Replacements in a minibinder against malonate decarboxylase holo-[acyl-carrier-protein] synthase

The target, from Oxalobacteraceae: MPPRHSLVRLSAAGWDVAHRQIPAAYHADVQRWAAADWPVIARRQEPDCPSDMCCLGLALPPHPVTYEKVRLPLRIPVNEITDARAPLILADVLDTVPAPWRAPLLALDAEAETAELALRVYGSAALQAITGLRYLHAQSDLDVLLSPVIPDQLDRGLALLMVASATLPLDGEIVFPSGDAVAWREWRNADAQQVPSRVLVKRRVGVALLTMSALRATLEGAACAG

The 88-residue starting binder: GDDEDDEDEENDREAKRILKRIIHDFEKDDFYVPPHHGKHHRRRHSKELERALDRALKRLREALKRGDEVRIQEIAEEIMEILKEFAR

Folding the sequences together gives this model.
């Protein structure tokens, strides 16, 4: 099963299954995606999804005036997945983000490399880079994934995102080595209050409410300092 | 202060924070088939949704008060299902 936010490509038979699941109003979009071989997105797996099926989603460009988002759920046989890739790196979106984002994003990418932080881009900015379709508008976020392996990377990553958020509309998640993910702003706010808090964890299957200390304990070296 | 009153206020704040976080996550990331939307249809569902979420909030607060971790997880999933039901 691909991790959440994976870019997933389908066989022709996989697209036939998708077409049968999608309302007629969106069949032209399904045909467009299939013809271009553009990816669908790995979403949280539903508990009632059969083990030979994968919960995916077709994220269409928002309406150009109302910005209404259409994100259509799919369940596709695992054997009809032809490719599954990690989300894009920051450099992959530079040419297609709004001009005011480019310099701050270049700086963020350079700082992340220097700090040995793993950052990836998902959501609208990634889909705009992949498809060339208009996903980003004046109120769009830049969705990033921060994937720390050791506690220092979590701390430095959060500090870096906080600074970058002054010039970029940053949203996104911390992805722990377990695969559990937490919104970085939720984590920062809970951490700033310095009380034990449950945070909403996005899992491969469903959601959970875990403590920050439980999530920190999944980082390498958290228990072996000494 | 009264330790029980402080814990009740903390549990209420935590329950509200959890609910707001789940709603935000659903609105940002979830996948669902959009219904045919009229303003009238949306307004009726909004009131029913608010009542369903208020009931879930009360149950979450009580589960937090008891420290019932299994029930807390169940209510989080129930809130997700409520949101999915009213998005159709």

The site is largely a surface of strands and loops. The binder's first and third helices meet the target's Leu200, Val207 and Leu209, with Glu186, Arg198 and Lys202 nearby. The end of the first helix faces the target's Asp141, Asp143 and Asp171, and the following loop runs along the strand bearing target Arg71.

All structures and binding effects here are computed, not measured in a laboratory. Each variant is compared with the baseline, the best design up to that point. Replaced residues always belong to the binder.

I'd call Arg21→Ile with Ala76→Arg neutral for predicted binding. In the first helix, Ile21 keeps the arginine's contact with target Glu186 and Leu200 and adds Val199, but cannot form its salt bridge to Glu186. In the third helix, Arg76 reaches beyond the alanine's partner, target Leu209, to Leu200, Val207 and Ala208, and hydrogen bonds to the Val207 backbone. Binder Lys28 loses its backbone hydrogen bond to target Arg71. Gains and losses may cancel, and neither replacement is kept.

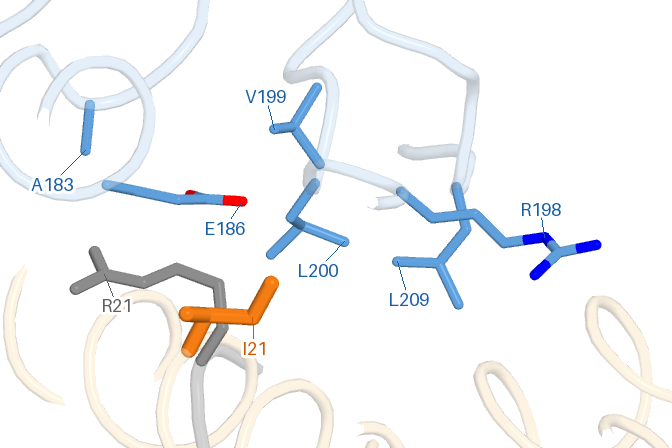
Arg21→Ile near target Glu186, Val199 and Leu200, with the old side chain gray, the new one orange and target residues blue. Here and below, any dashes link polar atoms that lie close in one sampled model; a bond that most other predictions lack is treated as absent in the text.

For Arg21→Ile alone, the predicted effect on binding is essentially none. The salt bridge again disappears while contact with target Glu186 and Leu200 remains. This suggests that the nonpolar part of the arginine does much of its work, perhaps because binder Arg17 also pairs with Glu186. The baseline retains Arg21.

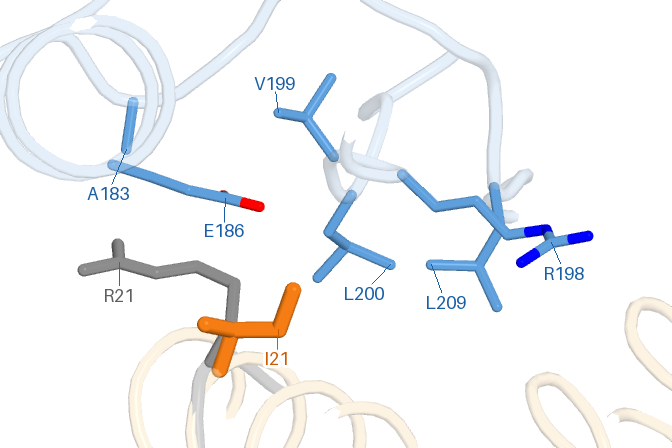
Arg21→Ile on its own, beside target Glu186 and Leu200.

The model's verdict on Glu14→Gln with Phe31→Ile is greatly impaired binding. Position 14, in the first helix, only grazes the target around Arg198 either way. In the loop, Phe31 lies against target Arg43, Gly57, Arg71, Leu72 and Pro73, whereas Ile31 holds only Arg43 and Pro73. Binder Val33 also loses target Pro23. A shorter, branched side chain probably cannot fill the space of the flat ring, although the pairing leaves that unproven. Both are discarded.

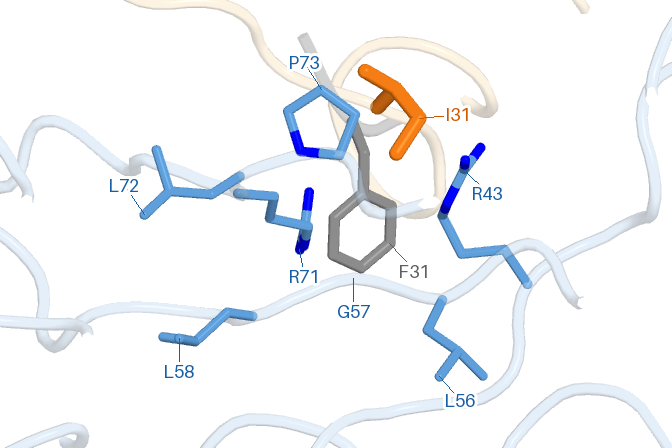
Phe31→Ile among target Arg43, Gly57, Arg71, Leu72 and Pro73.

If Phe26→Tyr and Glu77→Gln are made, the binder is expected to bind about equally well. Either ring at position 26, in the first helix, merely brushes target Arg71. In the third helix, Gln77 turns a marginal contact with target Val207 into a hydrogen bond to its backbone. An amide can donate such a bond where a carboxylate cannot, but the pair brings no clear benefit and is dropped.

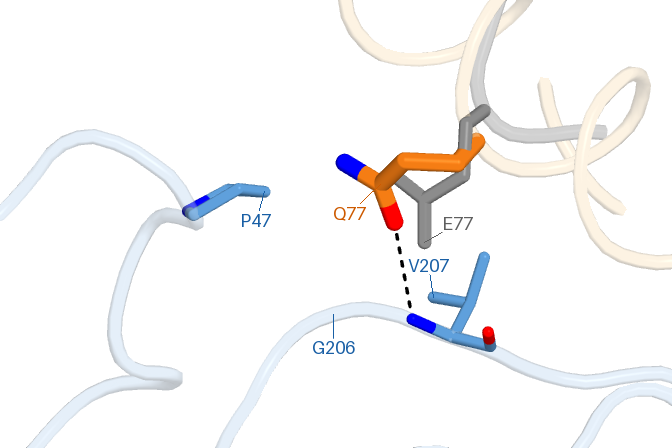
Glu77→Gln near target Gly206 and Val207.

Put simply, Glu27→Tyr makes the binder stick more tightly in the prediction. The contacts do not explain why. Glu27, late in the first helix, makes a backbone hydrogen bond to target Arg71, while Tyr27 hardly reaches that residue, and binder Asp25 loses its salt bridge to target Arg44. One possibility is that removing a negative charge helps this acidic stretch of the binder sit near the target's aspartates. Tyr27 enters the baseline.

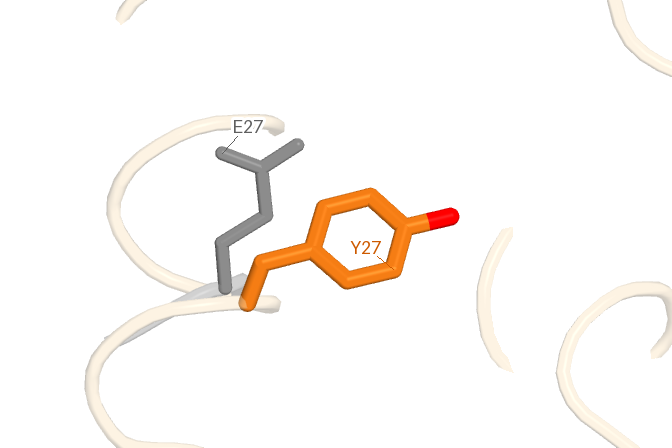
Glu27→Tyr, with no target residue close enough to be drawn.

I'd call Tyr27→Gln with Gln73→Leu a heavy loser for predicted binding. Gln27 restores the backbone hydrogen bond to target Arg71. In the third helix, Leu73 rests against target Ala208 and Leu209 but gives up the glutamine's hydrogen bond to the Leu209 backbone. Binder Glu14 also loses its bond to the backbone of target Arg198. Leaving a strand's backbone without its polar partner is a plausible cost, though the loss of Tyr27 may contribute. The baseline stands.

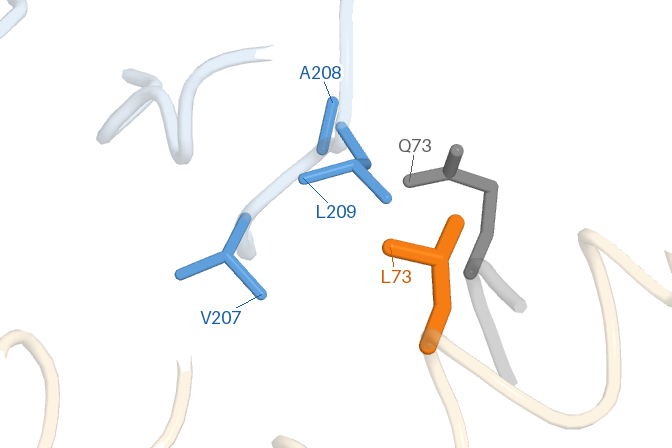
Gln73→Leu beside target Val207, Ala208 and Leu209.

For Glu10→Asp, the computed effect on binding is negligible. Glu10 sits at the fringe of the site in the first helix, just skimming target Val195, and the shorter aspartate has no lasting contact. Binder Asp25 and Gln73 lose some packing against target Lys202 and Leu209, respectively, at no evident cost. Glu10 stays.

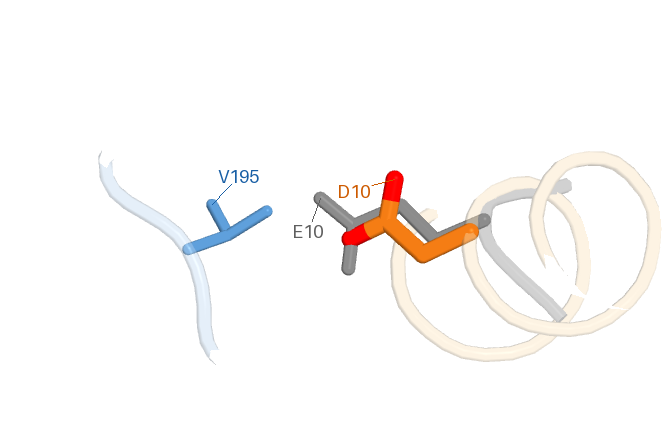
Glu10→Asp near target Val195.

For Gln73→Asn with Ala76→Tyr, the model reports essentially unaltered binding. Asn73 still hydrogen bonds to the target backbone, at Val207 instead of Leu209. Tyr76 trades the alanine's contact with Leu209 for target Arg44 and Val207. Binder Glu14 and Glu77 gain salt bridges to target Arg198 and Arg44, respectively, while binder Ile22 and Asp25 leave target Leu200 and binder Asp30 loses its bridge to Arg44. The interface seems to rearrange without net gain, and neither replacement is adopted.

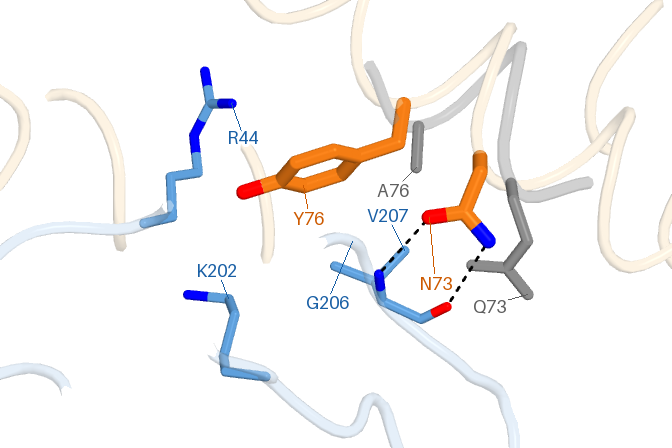
Gln73→Asn and Ala76→Tyr near target Arg44 and Val207, with the old binder laid onto the new pose.

If Leu64→Trp is made, the binder is predicted to bind worse. From the second helix, the leucine scarcely reaches target Arg198, and the tryptophan lies against it. However, binder Glu14 loses its hydrogen bond to the Arg198 backbone, and binder Gln73 its packing against target Leu209. The bulky ring may disturb a corner that is already well arranged, so Leu64 remains.

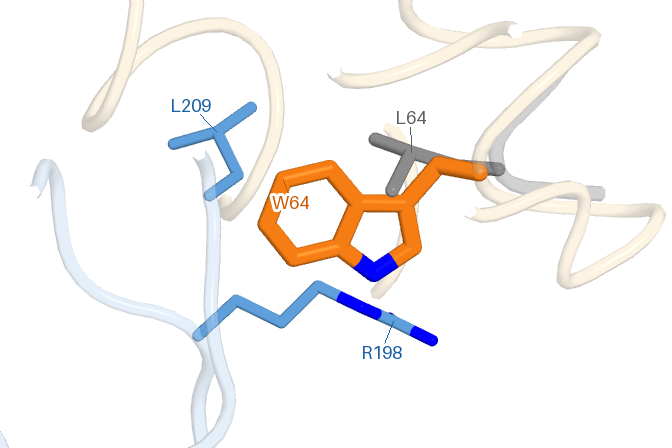
Leu64→Trp beside target Arg198 and Leu209.

In plain terms, Ile22→Phe with Glu77→Asn tightens the modelled grip on the target. Ile22, in the first helix, contacts target Leu200, and Phe22 spans both Leu200 and Leu209. Asn77 has only a slight contact with target Val207, giving up the backbone hydrogen bond that Glu77 makes in this baseline, and binder Gln73 now bonds there instead. Fuller coverage of the leucines by an aromatic ring is an attractive explanation, but neither replacement is tested alone. Both join Tyr27 in the baseline.

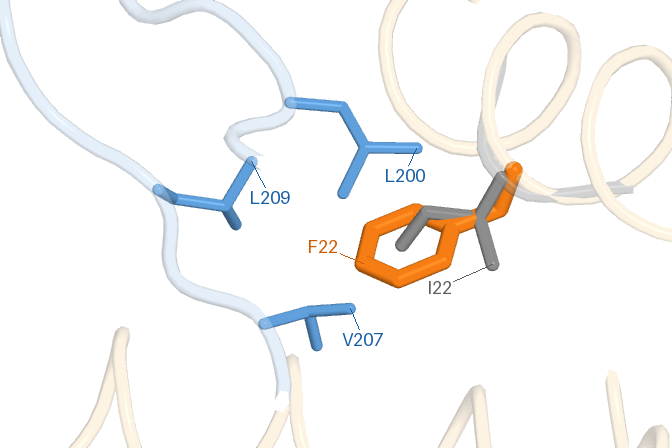
Ile22→Phe by target Leu200, Val207 and Leu209.

I'd call Arg21→Leu with Phe31→Val a severe setback for predicted binding. Leu21 still touches target Glu186 but loses the salt bridge and Leu200. Val31 retains only a faint contact with target Arg71, abandoning a pocket that in this baseline also includes Ile41 and Ala59. Binder Arg17 loses its bridge to Glu186 too. Since isoleucine is tolerated at 21, and both variants that shrink Phe31 fare badly, the missing ring is the likelier cause. Neither replacement is kept.

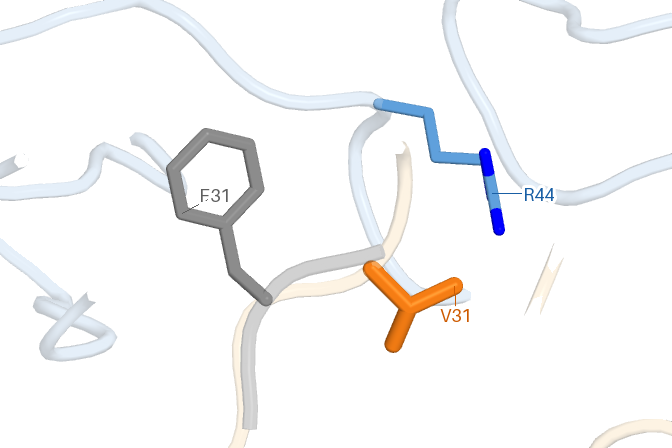
Phe31→Val with target Arg44, the old binder laid onto the new pose.

For Glu69→Gln, the forecast is no real change in binding. In the third helix, Glu69 forms a salt bridge with target Arg198. Gln69 hydrogen bonds to that arginine and to the backbone of target Leu209, which apparently makes up for the lost charge pairing. The baseline keeps Glu69.

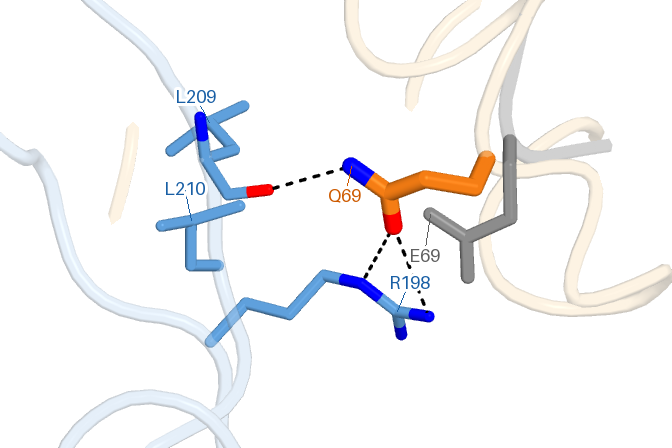
Glu69→Gln near target Arg198, Leu209 and Leu210.

The model's result for Lys28→Arg with Gln73→Lys is sharply impaired binding. In the baseline, Lys28 ends the first helix with salt bridges to target Asp141, Asp143 and Asp171 and a backbone hydrogen bond to Arg71, while Gln73 bonds to the backbone of target Val207. The variant cannot be placed on the target reliably, so its contacts are unknown. Arginine's broad tip may fit the aspartate cluster poorly, or lysine at 73 may bring an unpaired charge to a largely nonpolar patch. Both are rejected.

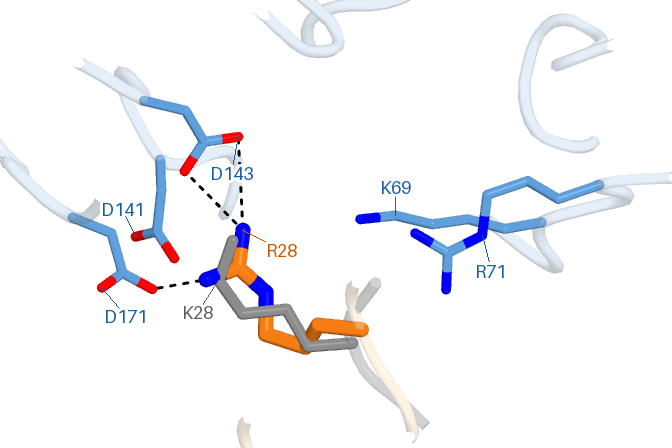
Lys28→Arg near target Asp141, Asp143 and Asp171.

If His37→Glu is made, predicted binding stays much the same. Neither residue has a persistent target contact from this loop position, which probably explains why the added charge matters so little. His37 is retained.

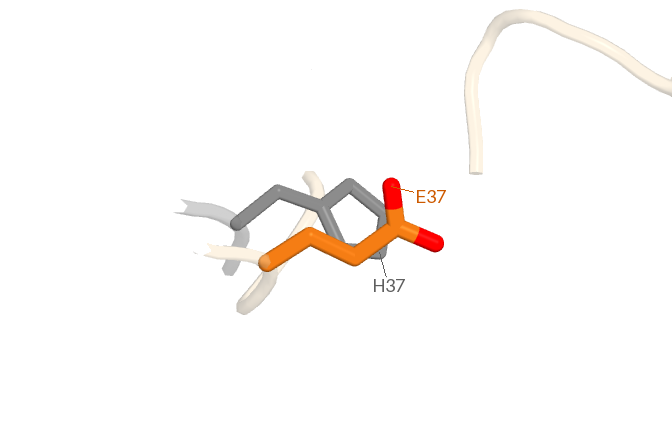
His37→Glu, with no target residue near enough to be shown.

Put simply, Tyr27→Asn leaves the binder sticking about as before in the model. Asn27 regains the backbone hydrogen bond to target Arg71. Binder Phe22 picks up target Val207, and the bond to the Val207 backbone passes from binder Gln73 to Asn77. That a small amide matches tyrosine suggests the earlier gain owes more to removing glutamate than to adding a ring. The baseline keeps Tyr27.

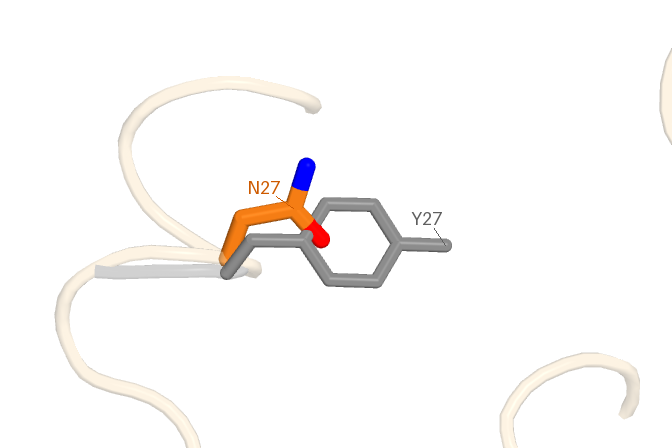
Tyr27→Asn, with no target residue within drawing range.

The best design carries Ile22→Phe, Glu27→Tyr and Glu77→Asn. It is predicted to bind far better than the start, with a confidently modelled interface.

Its sequence: GDDEDDEDEENDREAKRILKRFIHDFYKDDFYVPPHHGKHHRRRHSKELERALDRALKRLREALKRGDEVRIQEIANEIMEILKEFAR

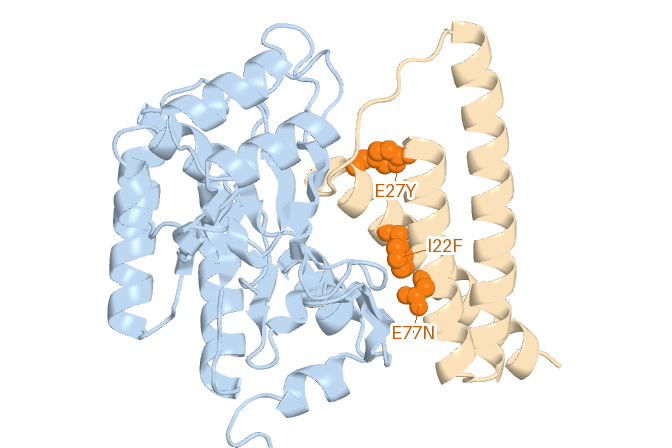
The whole final complex, with the target pale blue, the binder pale orange and the side chains that differ from the start as orange spheres.

The predictions favor a binder that holds the target's pocket around Arg43, Gly57 and Pro73 with an aromatic ring at 31, supported by backbone pairing between binder Tyr32 and target Arg71. They favor keeping Lys28 against the aspartate cluster, and covering target Leu200, Val207 and Leu209 with nonpolar side chains such as Ile18, Phe22 and Met80. Position 73 appears to suit a neutral amide that can bond to the target backbone, and position 27 an uncharged residue, tyrosine or asparagine. The evidence at 22, 28, 31, 73 and 77 comes only from paired replacements and is correspondingly tentative.

There is latitude at binder positions 10 and 37, and the salt bridges from Arg21 and Glu69 can each be traded for other contacts. The predictions argue against tryptophan at 64 and, less directly, against small branched residues at 31, arginine at 28, and leucine or lysine at 73. Added contacts alone are a poor guide on this target, since they often come with losses elsewhere.